Substitutions in a nanobody against a bacterial DUF86 domain-containing protein

The target was a bacterial DUF86 domain-containing protein: MSKNYTKQDSIILNLQRACEACIDLAMHIVAEQKFGLPQHSRDAFSLLEEHGVISSAVSKKMKAMVGFRNIAVHDYQQLNLGILQAIVEHHLDDFKQFTKAILDYAKKNS

The starting nanobody, numbered sequentially rather than by an antibody scheme, was: QVQLQESGGGLVQAGGSLRLSCAASGSSIEDSVAGWYRQAPGKQREFVAISIFDSTPYAGSVKGRFTISRDNAKNTVYLQMNSLEPEDTAVYYCNVQDDQQSYWGQGTQVTVSA

Predicted structure:
């Protein structure tokens, strides 16, 4: 069965991939630094926050990002338009803030 | 697991107001995406309002009349509905999304009479 992709669908896929990359990176750092044993992806962000890798503000926003990924994976069409609009208009910088915090941490601890 | 319980629905005259509540138990919803959806008889479930990060997007048909809010201390999401119209008549569902699952309440009926 072929899919019809729109510009909106491409943006959703890219945002989903960005969220997954941030989750994977958080899990990697937690494991590499032995900060603990996260049971869920949001636990990894909490562990990073507790160890000073990311701020409380960044941690909260990344945890909410996990909710977005779940929507993008499971409830992808009509029900996601408001969420997509909010992220595109207001929250693209959240990915940059997280990435910067990780890069700064890695540079200090290399 | 998260369990959601809606309340606050009922019968109201056009122009009136209702406040819906969605109390969550099991886990904190502070860092989750929370929202309200509605389904009128014979229609598809539609988006009403969501709370994501510090943003609260609304469906065009309710913007300016409905307000979503949270009380994280009570683990509760609210929908204040003002200037209600007969077209707002529907079952209203609370939804919470985390990294593993989508959780839905059983719904609360809102009926707006002329």
């Amino acid at each position: 069965m072929s899919k019809n992709y729109t510009k909106q669908d491409s943006i959703i896929l890219n945002l989903q991939r960005a969220c997954e990359a941030c989750i994977d990176l958080a899990m990697h750092i937690v494991a590499e630094q032995k900060f603990g044993l996260p049971q869920h992806s949001r636990d990894a962000f909490s562990l990073l926050e507790e160890h000073g890798v990311i701020s409380s503000a960044v941690s909260k926003k990344m945890k909410a990002m996990v909710g977005f990924r779940n929507i993008a994976v499971h409830d992808y069409q009509q029900l996601n338009l408001g969420i997509l609009q909010a992220i595109v208009e207001h929250h693209l910088d959240d990915f940059k803030q997280f990435t910067k915090a990780i890069l700064d941490y890695a540079k200090k601890n290399s | 697991q998260v369990q959601l319980q809606e309340s606050g629905g009922g019968l109201v005259q056009a122009g009136g107001s209702l406040r819906l509540s969605c109390a969550a138990s099991g886990s904190s919803i502070e860092d989750s995406v929370a929202g309200w959806y509605r389904q009128a008889p014979g229609k598809q479930r539609e988006f009403v309002a969501i709370s994501i990060f510090d943003s609260t997007p609304y469906a065009g048909s309710v913007k300016g009349r409905f307000t979503i809010s949270r009380d994280n201390a009570k683990n509760t999401v609210y929908l204040q509905m003002n200037s209600l119209e007969p077209e707002d008549t529907a079952v209203y569902y609370c939804n919470v999304q985390d990294d593993q699952q989508s959780y839905w309440g059983q719904g609360t009926q809102v009926t707006v009479s002329a």

All structures and binding outcomes described here were computational predictions, and none was measured experimentally.

The first variant, Q97→K in the binder's CDR3, was predicted to destabilize the complex relative to the starting design, which served as the baseline. A neutral amide gave way to a longer, positively charged side chain. Neither design could be placed reliably on the target, so no particular contact explained the loss.

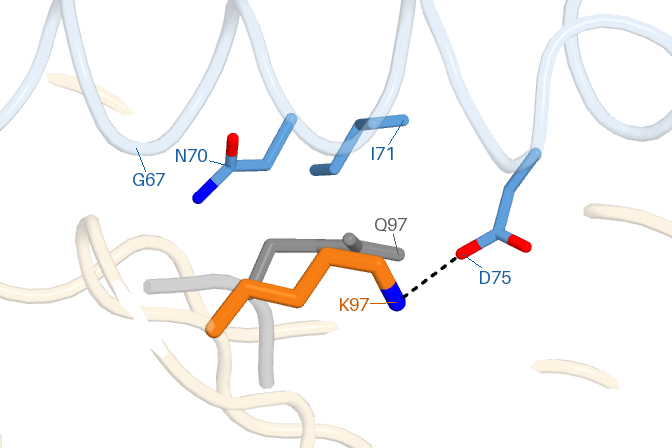
Binder Q97→K, with the old side chain in gray, the new one in orange, and target G67, N70, I71 and D75 in blue. Throughout, dashed lines are the polar contacts of just the one model drawn; some don't hold up in repeat predictions, and the text doesn't count them.

In CDR1, D31→V left the predicted stability about the same. The substitution removed a negative charge and introduced a small, branched hydrophobic group. The binding geometry was uncertain with either residue, and the baseline kept its aspartate.

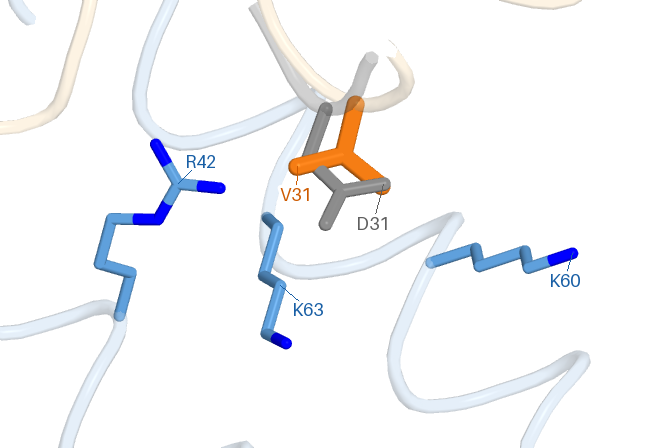
Binder D31→V, shown with target R42, K60 and K63.

The CDR2 substitution I50→W also made little difference to the predicted stability of the complex. Tryptophan kept the position hydrophobic while adding a much larger aromatic ring system. That extra surface did not settle the nanobody into a definite orientation, and it was not carried forward.

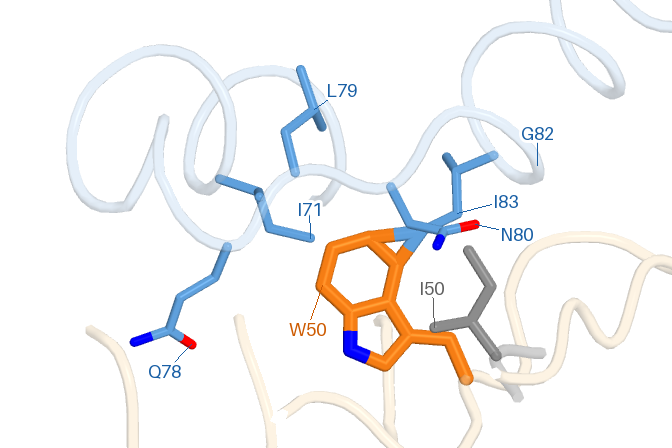
Binder I50→W, with target residues including I71, Q78, L79 and I83.

D54→G, also in CDR2, was predicted to destabilize the complex and was dropped. Glycine removes the carboxylate and gives the backbone more freedom, which can make a loop costlier to order on binding. Either effect could have mattered, but there was no dependable geometry to distinguish them.

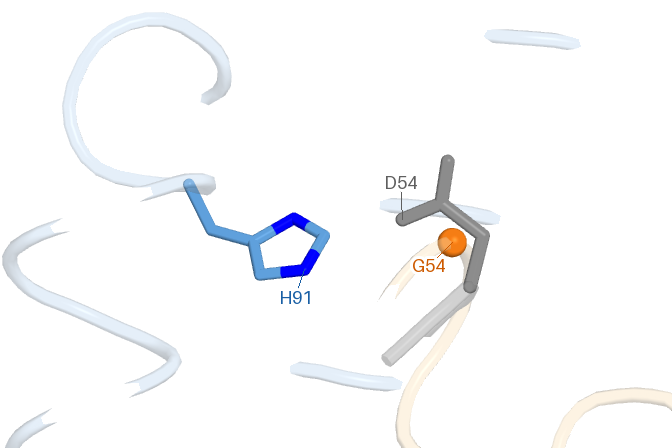
Binder D54→G, shown with target H91.

A less stable complex was likewise predicted for V33→T in CDR1. Threonine has nearly the shape of valine, with a hydroxyl in place of one methyl group. The result suggested that polarity was unwelcome here, although neither design gave trustworthy contacts to confirm it. Valine stayed.

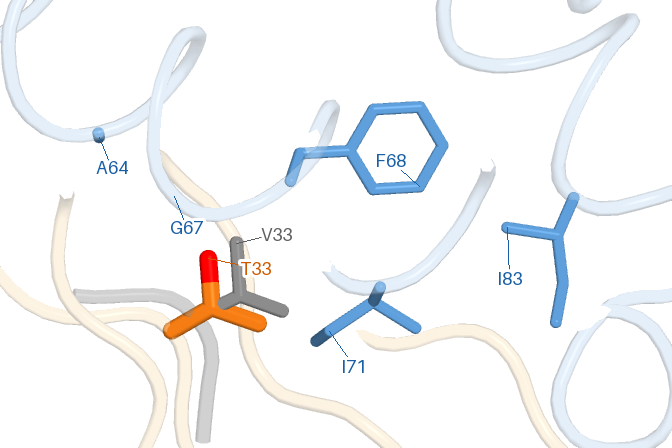
Binder V33→T, with target A64, G67, F68, I71 and I83.

The variant D31→G in CDR1 was predicted to destabilize the complex and was set aside. Its placement on the target was unresolved. Since valine had removed the same charge without an evident penalty, added flexibility or the loss of side-chain bulk seemed a likelier cause than charge alone.

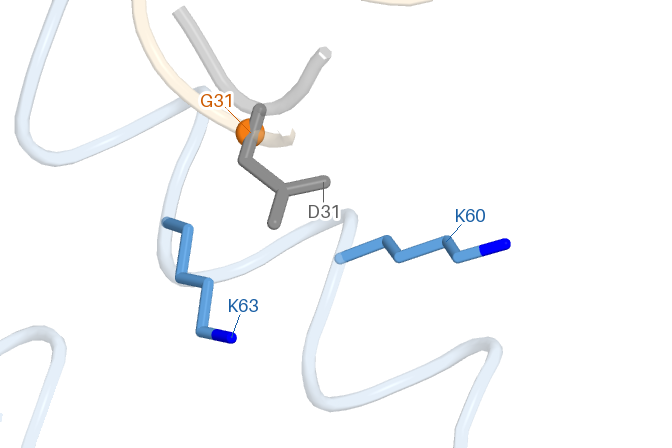
Binder D31→G, shown with target K60 and K63.

With I52→K in CDR2, the prediction was again a destabilized complex, so isoleucine was retained. Lysine replaced a branched hydrocarbon with a flexible chain whose charged tip is costly to bury. That was a plausible explanation only, because neither design had a well-defined interface.

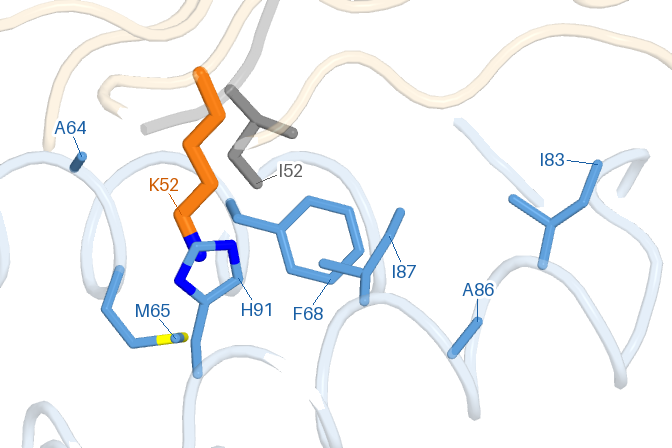
Binder I52→K, with target residues including A64, F68, I87 and H91.

Q100→A in CDR3 was predicted neither to stabilize nor to destabilize the complex appreciably. Unlike the baseline, this variant could be placed on the target, where the alanine just grazed target N70 and H74. A lone methyl group offers little to such polar side chains, and the substitution was not adopted.

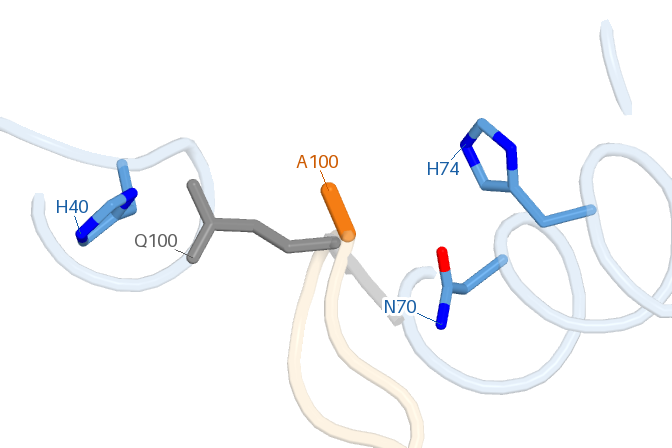
Binder Q100→A, shown with target H40, N70 and H74.

Predicted stability was also essentially unchanged by S55→K in CDR2. The serine had no reliable contacts for comparison, whereas the longer lysine rested against target H90. This contact brought no clear net benefit, and the starting design remained the baseline.

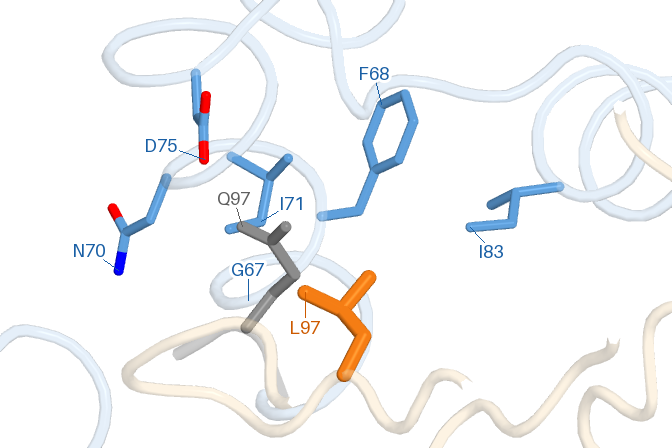
Binder Q97→L, with target residues including G67, N70 and I71.



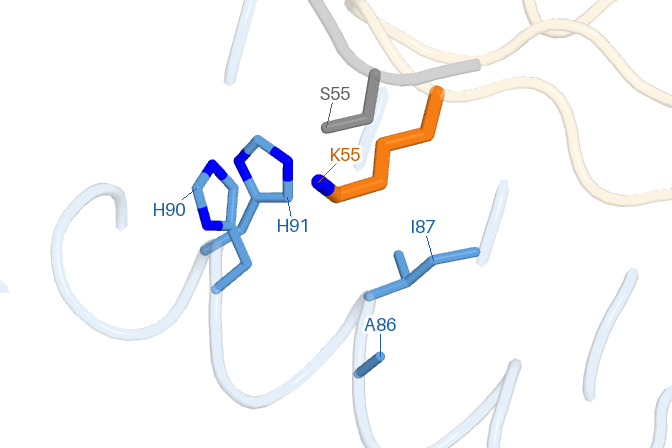
Binder S55→K, with target A86, I87, H90 and H91.

Between those last two variants came Q97→L in CDR3, which was predicted to destabilize the complex and was not kept. Leucine is similar to glutamine in size but cannot form side-chain hydrogen bonds. With both lysine and leucine disfavored, the neutral amide may have been useful, though the uncertain geometry identified no partner for it.

After S55→K, the CDR1 substitution S32→K was predicted to stabilize the complex greatly, and this variant became the baseline. The nanobody now had a defined position on the target. Yet the only notable neighbor of the new lysine was target R42, another positive charge, which would ordinarily repel it. The local contacts therefore did not explain the gain, and an indirect effect on loop shape or orientation was only a possibility.

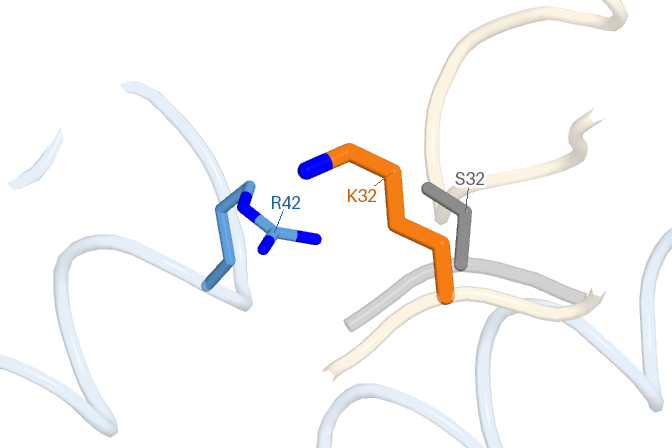
Binder S32→K, shown with target R42.

On that background, P57→E in CDR2 was predicted to stabilize the complex further. Proline had packed against target I83 and I87, and glutamate kept both contacts, presumably through the hydrocarbon part of its side chain. Nearby, binder S55 gained a contact with target H91. Releasing the backbone constraint of proline may have let CDR2 lie more closely along this helical surface. The baseline now carried K32 and E57.

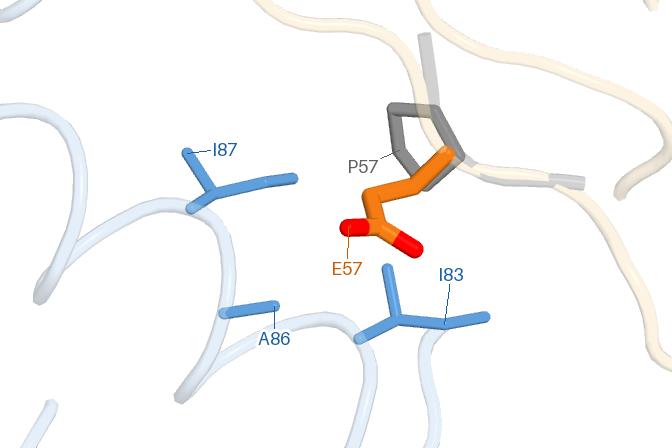
Binder P57→E, with target I83, A86 and I87.

Q100→E in CDR3 had no appreciable effect on predicted stability. Glutamine had lain against target H40 and formed a hydrogen bond with it, and glutamate did the same. The two side chains have almost the same shape and both can accept a hydrogen bond, which probably made them interchangeable here. The baseline kept glutamine.

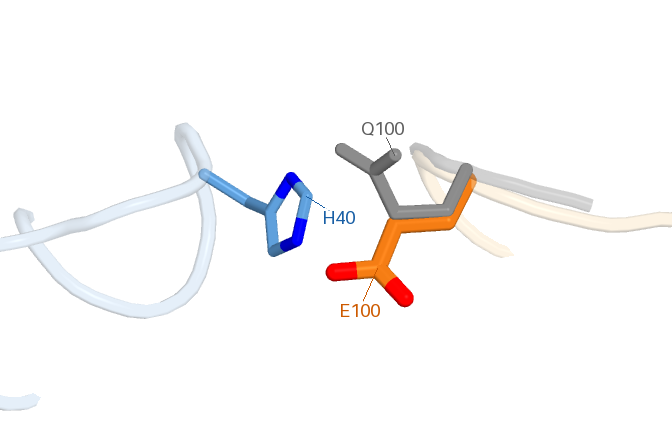
Binder Q100→E, shown with target H40.

The CDR1 variant V33→I was predicted to destabilize the complex severely. Valine had nestled against target G67, F68 and I71, where the glycine allows a close approach to the helix. With isoleucine, just one methylene larger, the nanobody no longer had a reliable placement. Together with the earlier threonine result, this suggested a tight site sensitive to both size and polarity. Valine was retained.

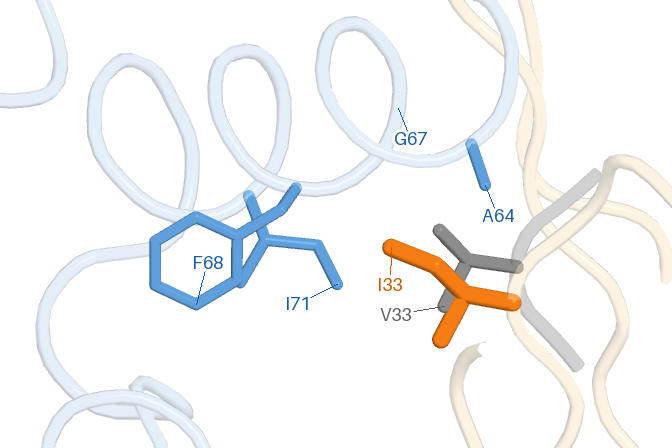
Binder V33→I, with target A64, G67, F68 and I71.

After F53→D in CDR2, the complex was predicted to be about as stable as before. Phenylalanine had packed against target K61, whereas aspartate formed a salt bridge with that lysine and touched target H91. Binder I52 also gained a contact with target M65. However, the new carboxylate sat near target D94, and that repulsion, along with the lost aromatic packing, may have canceled the gains. The baseline was unchanged.

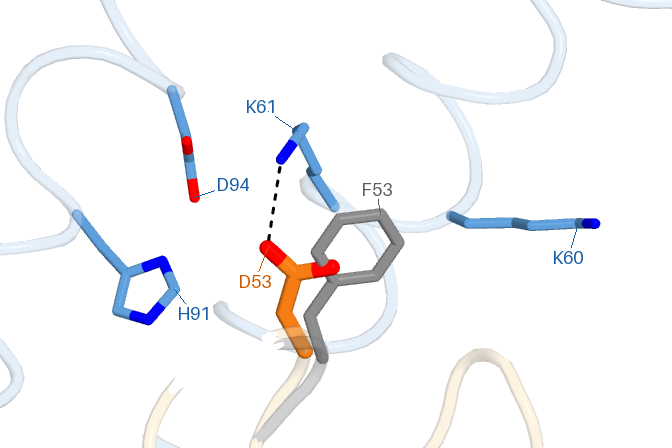
Binder F53→D, with target K60, K61, H91 and D94.

A large destabilization was predicted for I50→T in CDR2, and it was rejected. Isoleucine had packed against target F68, while the smaller, polar threonine only brushed target I87. Binder S55 gained a contact with target H90, but losses spread across the interface. Binder F47 lost its backbone hydrogen bond to target Q78, binder Q97 its packing against target N70, and binder D99 its hydrogen bond to the backbone of target S41. Hydrophobic bulk at position 50 thus seemed to help seat the whole nanobody, a reading compatible with the earlier tolerance of tryptophan.

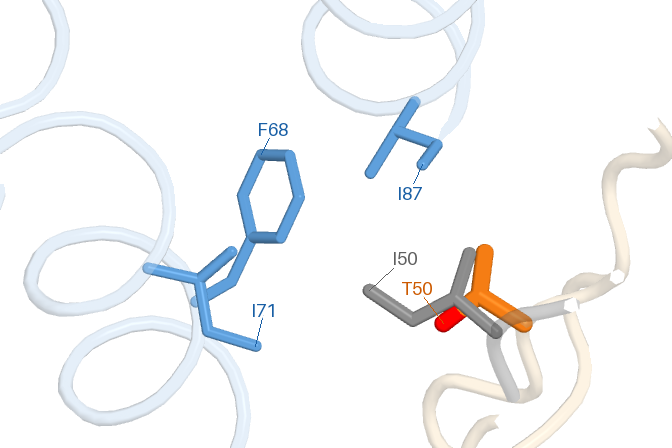
Binder I50→T, shown with target F68, I71 and I87.

The charge reversal D99→K in CDR3 was predicted to destabilize the complex strongly. Aspartate had formed hydrogen bonds to the backbone of target S41 and R42 and to the S41 side chain. It had also packed against target R42 and V66, while its own backbone bonded to target N70. With lysine, no dependable binding geometry remained. A short carboxylate suits the exposed backbone NH groups near the start of a helix, whereas lysine cannot accept those bonds and would probably be repelled by target R42. Aspartate stayed.

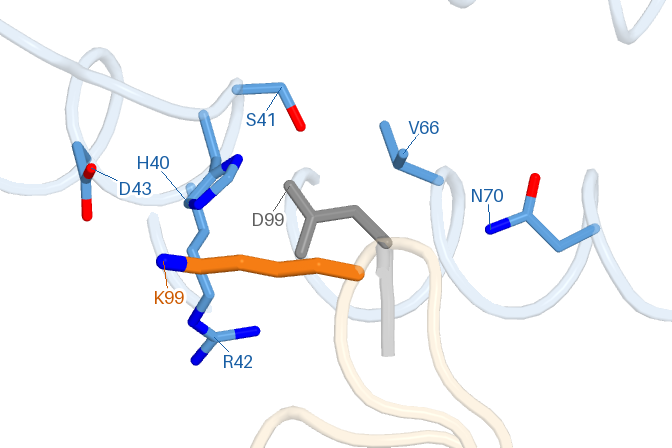
Binder D99→K laid onto the baseline's pose, with target residues including S41, R42, V66 and N70.

I52→V in CDR2 was predicted to stabilize the complex and was carried forward. Isoleucine had contacted target F68 and I87. Valine kept both, added packing against target A64 and H91, and formed a hydrogen bond from its backbone to H91. Binder S55 also gained a contact with target H90. Trimming one methylene probably allowed the loop to move closer while preserving the hydrophobic character that lysine had removed.

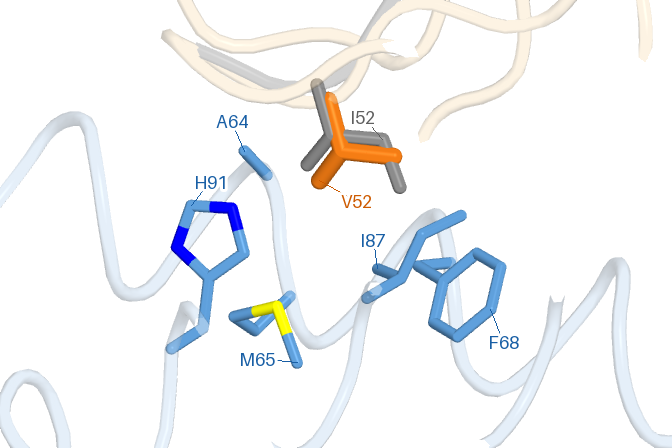
Binder I52→V, with target A64, M65, F68, I87 and H91.

The best design overall combined S32→K, I52→V and P57→E. It was predicted to form a far more stable complex than the starting nanobody, with a confidently modeled interface. Its sequence was: QVQLQESGGGLVQAGGSLRLSCAASGSSIEDKVAGWYRQAPGKQREFVAISVFDSTEYAGSVKGRFTISRDNAKNTVYLQMNSLEPEDTAVYYCNVQDDQQSYWGQGTQVTVSA

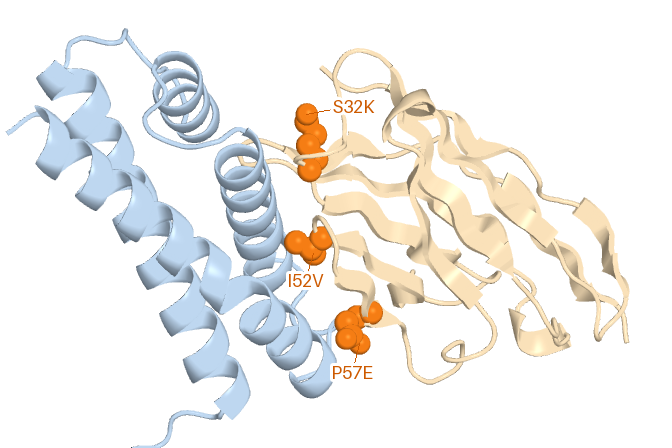
The whole final complex, with the target in pale blue, the binder in pale orange, and side chains that differ from the start as orange spheres.

Taken together, the predictions favored a binder that covered the target's helical patch around G67, F68, I71 and I87 with closely fitted hydrophobic side chains. Valine was preferred at binder positions 33 and 52, and isoleucine suited position 50. Beside this core, binder E57 lay along target I83, A86 and I87, while binder D54 and S55 formed hydrogen bonds to target H90 and H91, respectively. Framework residues Y37, R45 and F47 engaged the target loop at Q78, though they were never varied.

The favored design met the target's basic residues with acidic ones. Binder D99 was the clearest case, fitting its short carboxylate against target S41 and R42. Binder E30 formed a salt bridge with target K60, and binder D31 with target R42 and K63, although the value of those bridges was not isolated. Binder Q97, against target G67, N70 and I71, was best left as glutamine among the residues tried. Lysine was strongly favored over serine at position 32, for reasons its contacts did not reveal.

Binder positions 53, 55 and 100 tolerated the substitutions tried without benefiting from them. The predictions argued against polar or charged residues at 33, 50 and 52, extra bulk at 33 and 52, glycine at 31 or 54, and a positive charge at 99.